# Mutating a minibinder against a phage DUF2958 protein

The target is a DUF2958 domain-containing protein from an uncultured Caudovirales phage.

Target sequence: METQKAKRKHQLLTQEIKAKLQPLYNSEKHPEMEAIAQVKFFSPYSQWTWYAIEFDGVDTFWGLVDGFEMEYGYFSYSELEAVSVFGGVPAVERDCYWSPRPVKEIEAEILSRAVRV

Starting binder sequence: RHERAREKLERIDERFARFLELRARVEANLDKLSDEERREVEEQFTLMLALYEMFRRANEEVERRARQ

This is the structural model for those sequences.
């Protein structure tokens, strides 16, 4: 049975990106290393954006989530893959024109744009 | 650093409560929107609820595993 995969132009998670993601808790184990976000996911239908830093190899990312507010947390690959709008259109895409960056630079940019109450 | 998931969930819930208050204000003014505008707003709220639920579930799952 083919369902939602045929509607996305680009895979959310490629083998290249998976290979660059660090294992979960790497930032705690190696605080001297700068945390790099390796992939950006976004929804064209909302303001939500996810920047993945760590991945458990199966389903769980950890990274920076710019949703209701900007915060670090965990998020699920399979749930990002499955969430849809308009009765079946994938709600989340990978930003293919975005390149890996230190997460602290991303934080600073989001904060500089958040000039509201 | 990975803070405890319980504390994270509390902050997530607080931010969600603020979202619900803003949604209620918009919903009180839905009669000022065209039918098309109303449908778009409702679809956006539905998606944002789904994204919140997804984020909350992922953080709950990590807390559950940490207790084991």

All structures and binding effects described here are predicted by computation, not measured in a laboratory.

1. Q: Binder Y52, on the second helix, rests against target F68. What does Y to V at position 52 do?

A: Predicted affinity is about the same, so the starting design remains the incumbent, the best so far and the parent of the next mutant. Valine touches target W48 and F68, suggesting that a small hydrophobic side chain is enough here.

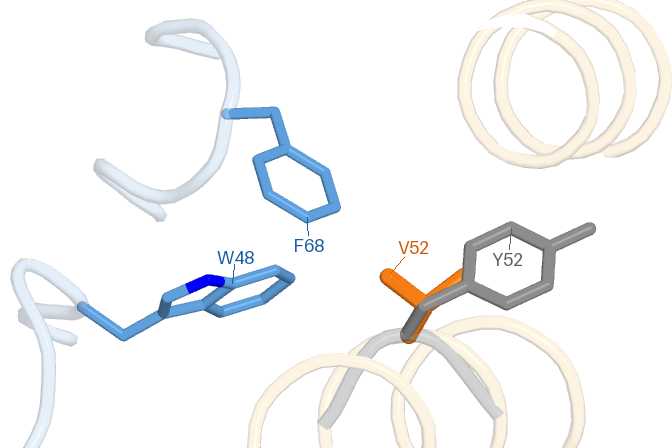
Y to V at position 52, with the old side chain gray, the new one orange, and target W48 and F68 blue. Dashes in these pictures mark polar contacts in a single prediction; the discussion ignores those that don't recur across predictions.

2. Q: Binder R15, on the first helix, forms a salt bridge with target E69, while binder L51 sits against target W48, W50 and V83. What follows from R to Q at position 15 with L to F at position 51?

A: The mutant is expected to be a far stronger binder and becomes the incumbent. Glutamine hydrogen-bonds to the backbone of target E69, and phenylalanine adds target S43 and V92 to leucine's contacts. Binder R4 and K8 also gain salt bridges. The backbone bond or the fuller pocket may help, but this mutant cannot separate them.

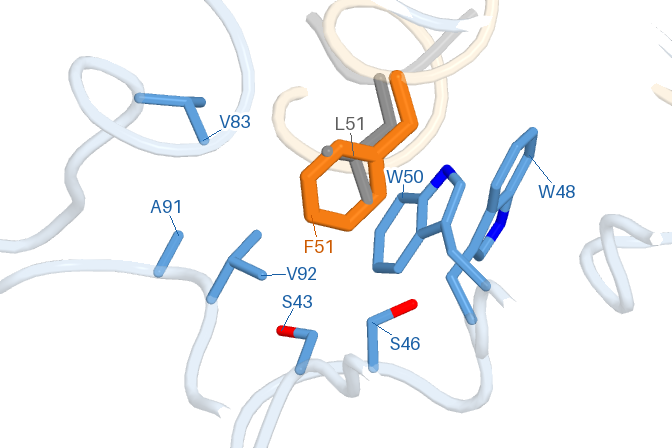
L to F at position 51, among target S43, W48, W50, V83 and V92.

3. Q: Binder R11 makes a salt bridge with target E71, and binder V62 touches target Y74. How does R to G at position 11 fare with V to F at position 62?

A: It ranks lower and is dropped. Phenylalanine reaches target Y25 as well as Y74, but glycine makes no lasting contact. The lost salt bridge and glycine's tendency to loosen a helix may outweigh the added packing.

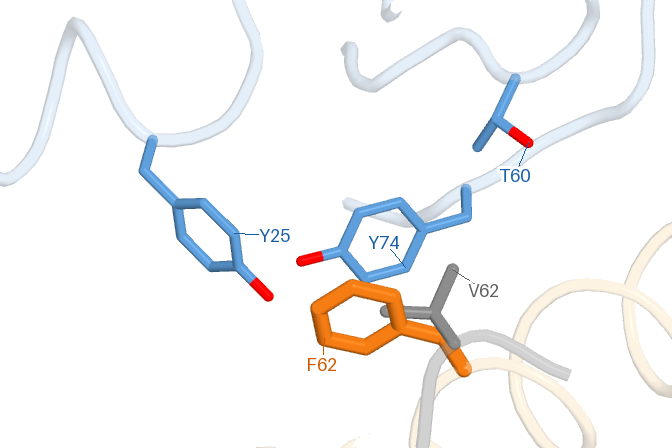
V to F at position 62, near target Y25, T60 and Y74.

4. Q: Binder K8 lies against target W62, Y72 and G73 and pairs its charge with target E71. What happens with K to Q at position 8?

A: The mutation is expected to enhance affinity and is carried forward. Glutamine keeps the packing and hydrogen-bonds to target E71 and the backbone of Y72. A neutral side chain probably suits this partly aromatic patch better than a charged one.

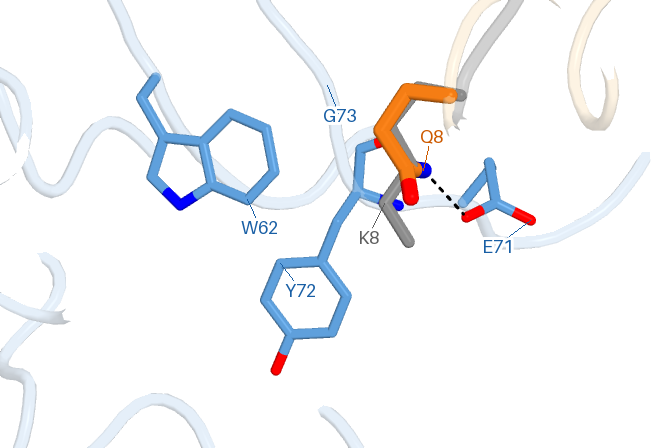
K to Q at position 8, with target W62, E71, Y72 and G73.

5. Q: Binder Q15 bonds to the backbone of target E69, while binder M48 and V62 touch target F68 and Y74, respectively. What comes of Q to R at position 15, M to F at position 48 and V to I at position 62?

A: The modelled interaction gets weaker, and the incumbent stays. Arginine engages target E71 and the backbone of M70, phenylalanine adds target Q47 and W48, and isoleucine adds target T60. Binder Q8, however, loses both hydrogen bonds. Arginine may compete with it for target E71, though any of the mutations could be responsible.

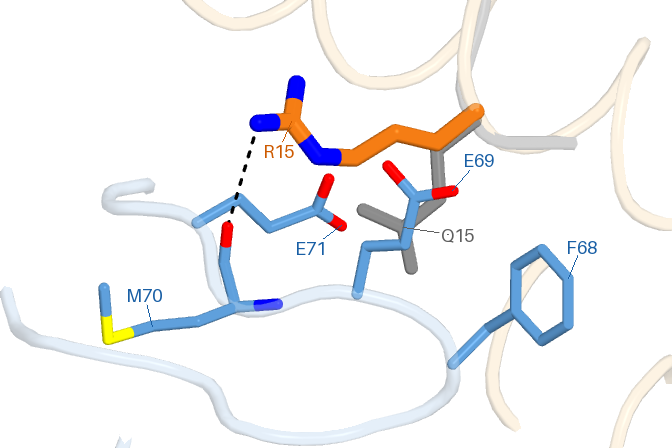
Q to R at position 15, beside target F68, E69, M70 and E71.

6. Q: Binder Q8 hydrogen-bonds to target E71 and Y72, binder M48 touches target F68, and binder Y52 meets target W48 and F68. What is the effect of Q to I at position 8, M to Q at position 48 and Y to L at position 52?

A: This mutant ranks higher and takes over as the incumbent. Isoleucine gives up the hydrogen bonds but stays against target W62 and G73. The new glutamine hydrogen-bonds to target Q47 and W48, and leucine keeps tyrosine's partners. The polar bonds at position 48 plausibly help, but the credit belongs to the set.

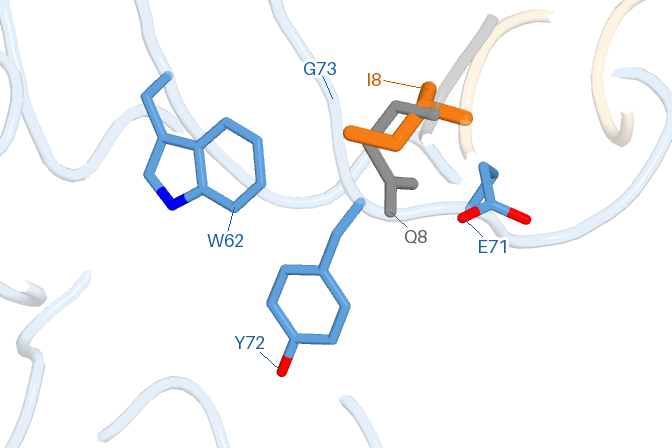
Q to I at position 8, with target W62, E71, Y72 and G73.

7. Q: Binder R1, at the chain's tip, holds target E28 through a salt bridge and a backbone hydrogen bond. What does Y in its place do, in the mutation R to Y at position 1?

A: Expected affinity hardly moves, and arginine stays. Tyrosine lies against target Y25 and E28, perhaps making up in packing for the lost polar bonds.

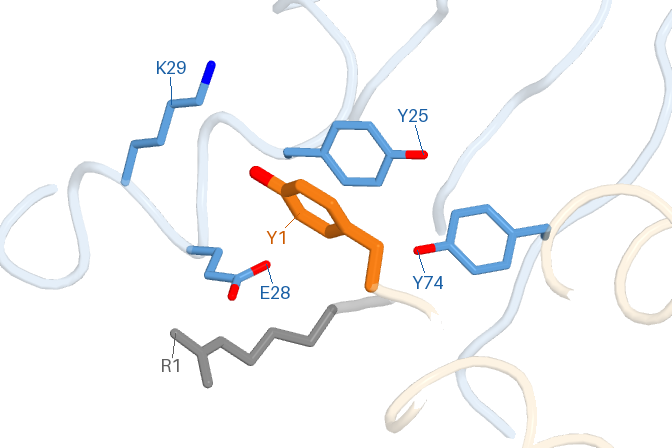
R to Y at position 1, near target Y25 and E28.

8. Q: Binder F19 touches target F68, binder F55 covers target V65, E71 and G73, and binder R57 forms a salt bridge with target E79. How do F to L at position 19, F to K at position 55 and R to Q at position 57 fare?

A: Together they are expected to reduce affinity greatly, and none is kept. Leucine still meets target F68, glutamine only grazes target E79, and lysine trades the ring's packing for a salt bridge with target E71. Binder Q15 also loses hold of target E69. Placing a charge where a ring was packed is a likely cause, though it is not tested alone.

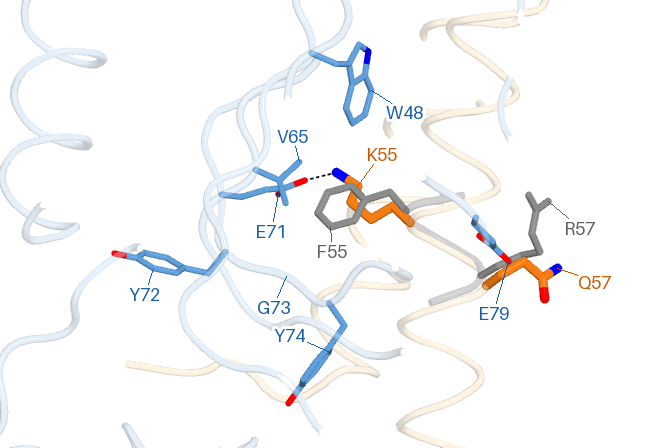
F to K at position 55 and R to Q at position 57, with target V65, E71, G73 and E79.

9. Q: Binder N59 leans on target Y74 and hydrogen-bonds to its backbone. What happens with N to I at position 59?

A: The mutant is expected to be a weaker binder, so asparagine remains. Isoleucine still touches target Y74, but its side chain cannot form a hydrogen bond. That probably leaves a target backbone group without a partner.

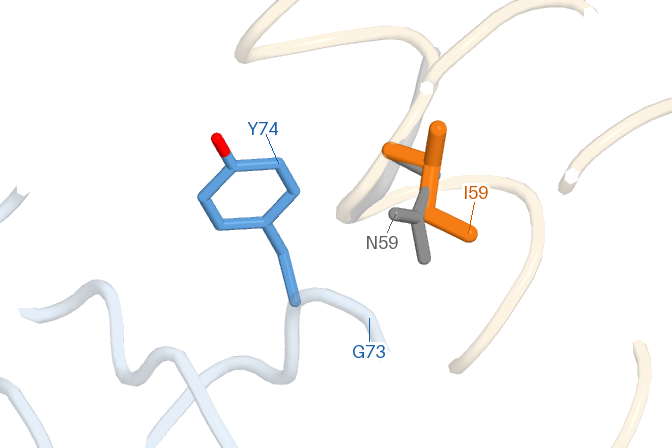
N to I at position 59, beside target G73 and Y74.

10. Q: Binder R11 pairs with target E71, and binder L52 contacts target W48 and F68. What results from R to H at position 11 with L to F at position 52?

A: The mutant ranks about level with the incumbent and is not adopted. Histidine hydrogen-bonds to target E71, and phenylalanine keeps both aromatic neighbours. Each seems able to do its predecessor's job.

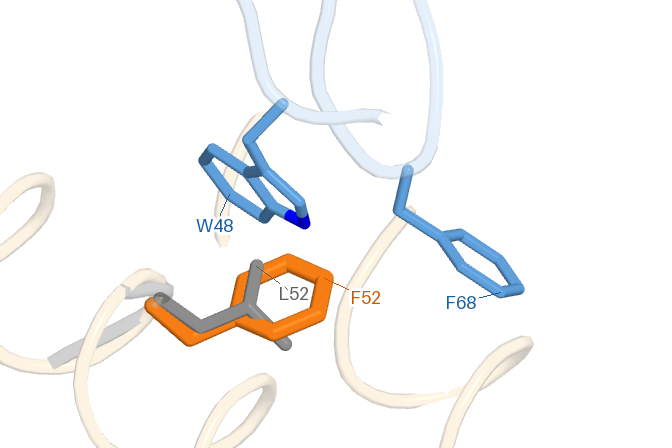
L to F at position 52, with target W48 and F68.

11. Q: Binder Q48 bonds to target Q47 and W48, binder A58 sits against target Y74 and F75, and binder N59 bonds to the target's Y74 backbone. What follows from Q to F at position 48, A to Q at position 58 and N to M at position 59?

A: The modelled interaction gets much weaker, and the mutant is discarded. Phenylalanine touches target S46, W48 and F68, glutamine bonds to target T60, and methionine lies on target G73 and Y74. The hydrogen bonds lost at positions 48 and 59 probably matter, and extra bulk at 58 may add to the cost.

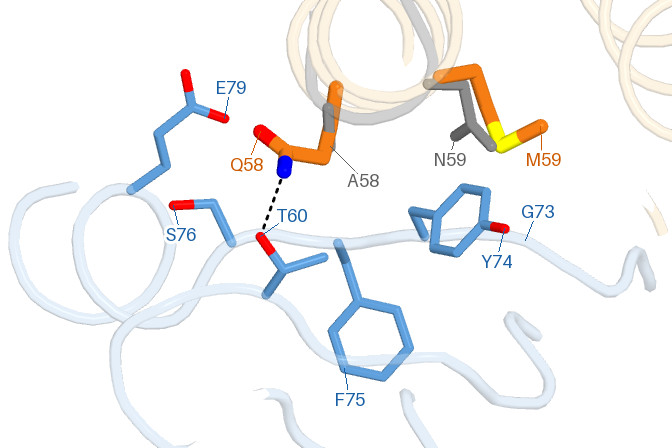
A to Q at position 58 and N to M at position 59, with target T60, G73, Y74, F75 and S76.

12. Q: Binder H2 rests on target Y25. What does H to F at position 2 do?

A: Predicted binding is essentially unchanged, and histidine stays. Phenylalanine finds no stable partner on the target, which suggests that the original contact contributes little.

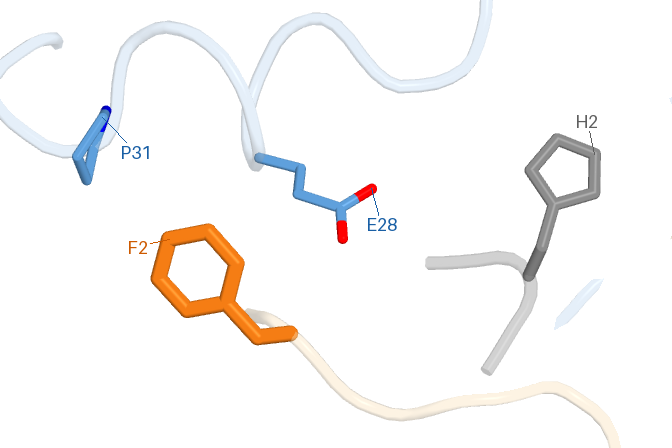
H to F at position 2, with the old binder overlaid on the new pose, near target E28 and P31.

13. Q: Binder R1 pairs with target E28, and binder F19 touches target F68. How does R to A at position 1 fare with F to M at position 19?

A: There is no clear change in rank, so the incumbent holds. Alanine touches target Y25, and methionine keeps the contact with target F68. The terminal salt bridge looks dispensable, and position 19 apparently needs no ring.

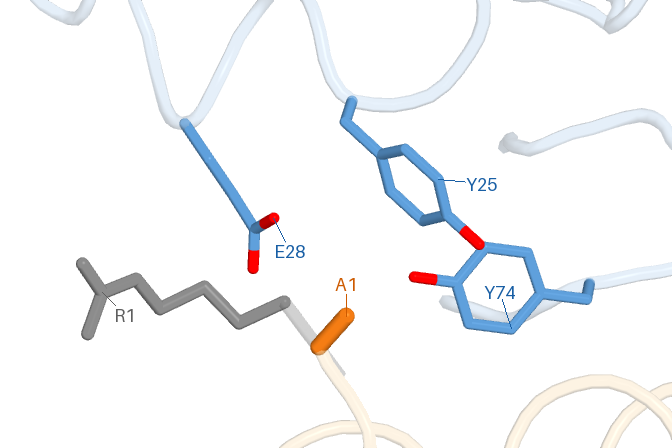
R to A at position 1, near target Y25, E28 and Y74.

14. Q: Binder R1 engages target E28, while binder Q44 hydrogen-bonds to the backbone of target Y45. What comes of R to H at position 1 with Q to S at position 44?

A: The modelled interaction is about as strong as before, and neither mutation is kept. Histidine lies against target Y25 and E28, while the shorter serine has no consistent contact. The bond to target Y45 therefore seems minor.

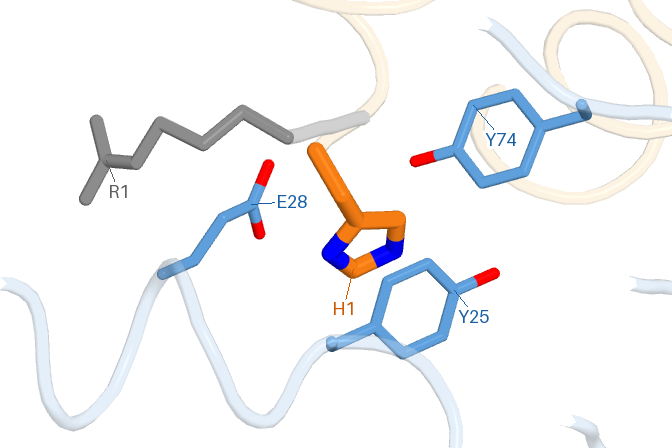
R to H at position 1, near target Y25, E28 and Y74.

15. Q: Binder L47 contacts target Y45 and V85, and binder R57 pairs with target E79. What is the effect of L to R at position 47 with R to N at position 57?

A: Affinity is expected to stay similar, leaving the incumbent in place. Arginine keeps target Y45 but loses V85, and asparagine hydrogen-bonds to target E79. A neutral polar partner appears sufficient for that glutamate.

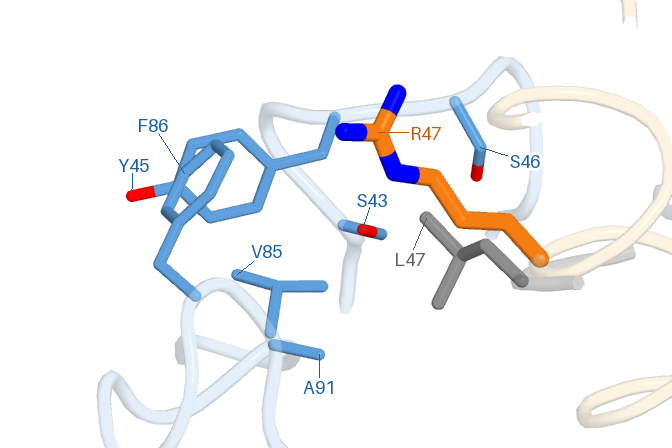
L to R at position 47, with target Y45, V85 and F86.

16. Q: Binder R1 pairs with target E28, binder F51 fills the pocket around target W48 and W50, and binder F55 covers target V65, E71 and G73. What happens with R to H at position 1, F to L at position 51 and F to Y at position 55?

A: The mutant ranks roughly even and is set aside. Histidine hydrogen-bonds to target E28, and leucine touches only target W48, W50 and V83. Tyrosine lies against target W48, V65 and E71 and hydrogen-bonds to the last. Unlike lysine, it preserves a ring at position 55, which may explain the tolerance.

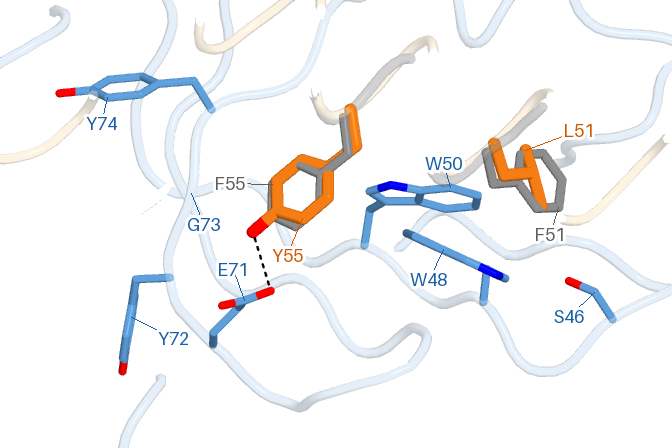
F to L at position 51 and F to Y at position 55, with target W48, W50, E71 and G73.

17. Q: Binder F19 rests on target F68, and binder N59 bonds to the backbone of target Y74. What results from F to K at position 19 with N to F at position 59?

A: A far weaker binder is expected, and the incumbent stands. Lysine loses steady contact with the target, while phenylalanine touches target G73 and Y74 without the hydrogen bond. Binder I8 also slips off target W62 and G73. Losing a hydrophobic contact probably compounds the cost of replacing asparagine.

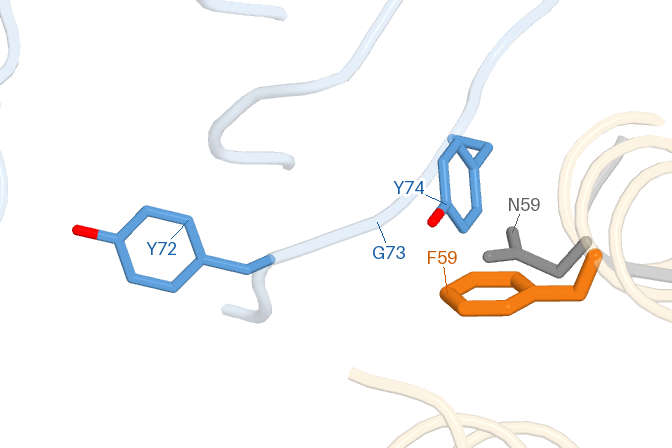
N to F at position 59, beside target Y72, G73 and Y74.

18. Q: Binder R11 makes a salt bridge with target E71, and binder F51 contacts target S43, W48, W50, V83, A91 and V92. How does R to K at position 11 fare with F to L at position 51?

A: Predicted affinity is much the same, so neither is adopted. Lysine touches target E71 without the salt bridge, and leucine retains target W48, W50 and V83. Leucine again seems adequate, hinting that the large gain in mutant 2 owes more to glutamine at position 15.

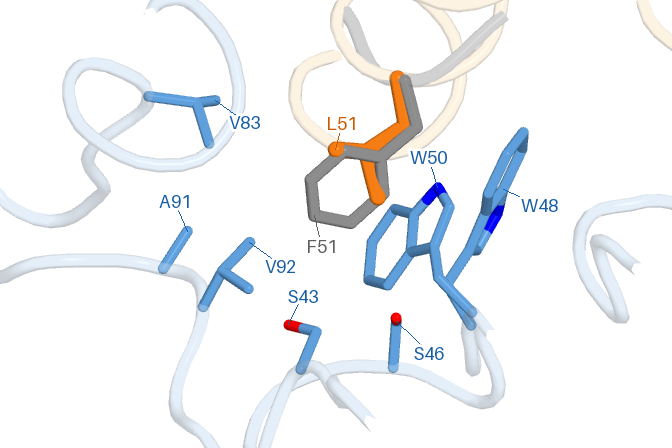
F to L at position 51, among target W48, W50, V83, A91 and V92.

The best design overall is mutant 6, which is expected to be a far stronger binder than the start and has a confidently predicted interface. It carries K to I at position 8, R to Q at position 15, M to Q at position 48, L to F at position 51 and Y to L at position 52.

Final binder sequence: RHERAREILERIDEQFARFLELRARVEANLDKLSDEERREVEEQFTLQLAFLEMFRRANEEVERRARQ

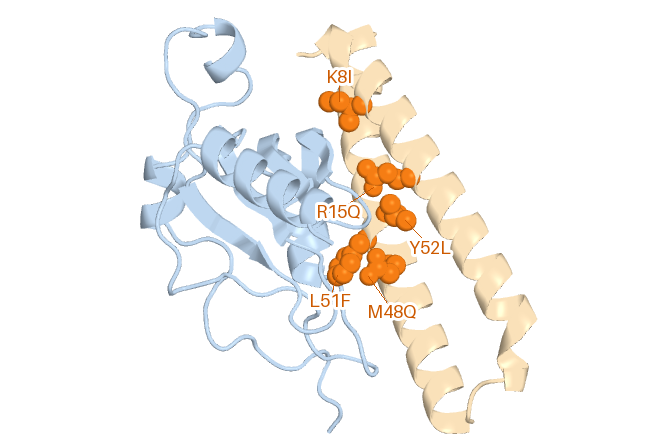
The final complex, with the target pale blue, the binder pale orange and the side chains that differ from the start as orange spheres.

The predictions favor a binder that combines hydrophobic packing with hydrogen bonds to the target's backbone. The clearest polar preference is asparagine at binder position 59, facing target Y74. Glutamine is favored at 15, facing target E69, and at 48, facing target Q47 and W48, although that evidence comes from combined mutations.

For packing, the predictions favor phenylalanine or tyrosine at binder position 55, phenylalanine or leucine at 51, and hydrophobic residues at 19 and 52 around target F68. Position 8 does well with uncharged glutamine or isoleucine, and position 11 with a side chain that reaches target E71. Binder positions 1, 2, 44, 47 and 57 tolerate the replacements tried.

The main thing to avoid is a hydrophobic residue at binder position 59. Less directly, the predictions also argue against lysine at 19 or 55, glycine at 11, arginine at 15, phenylalanine at 48, and larger side chains at 58 or 62.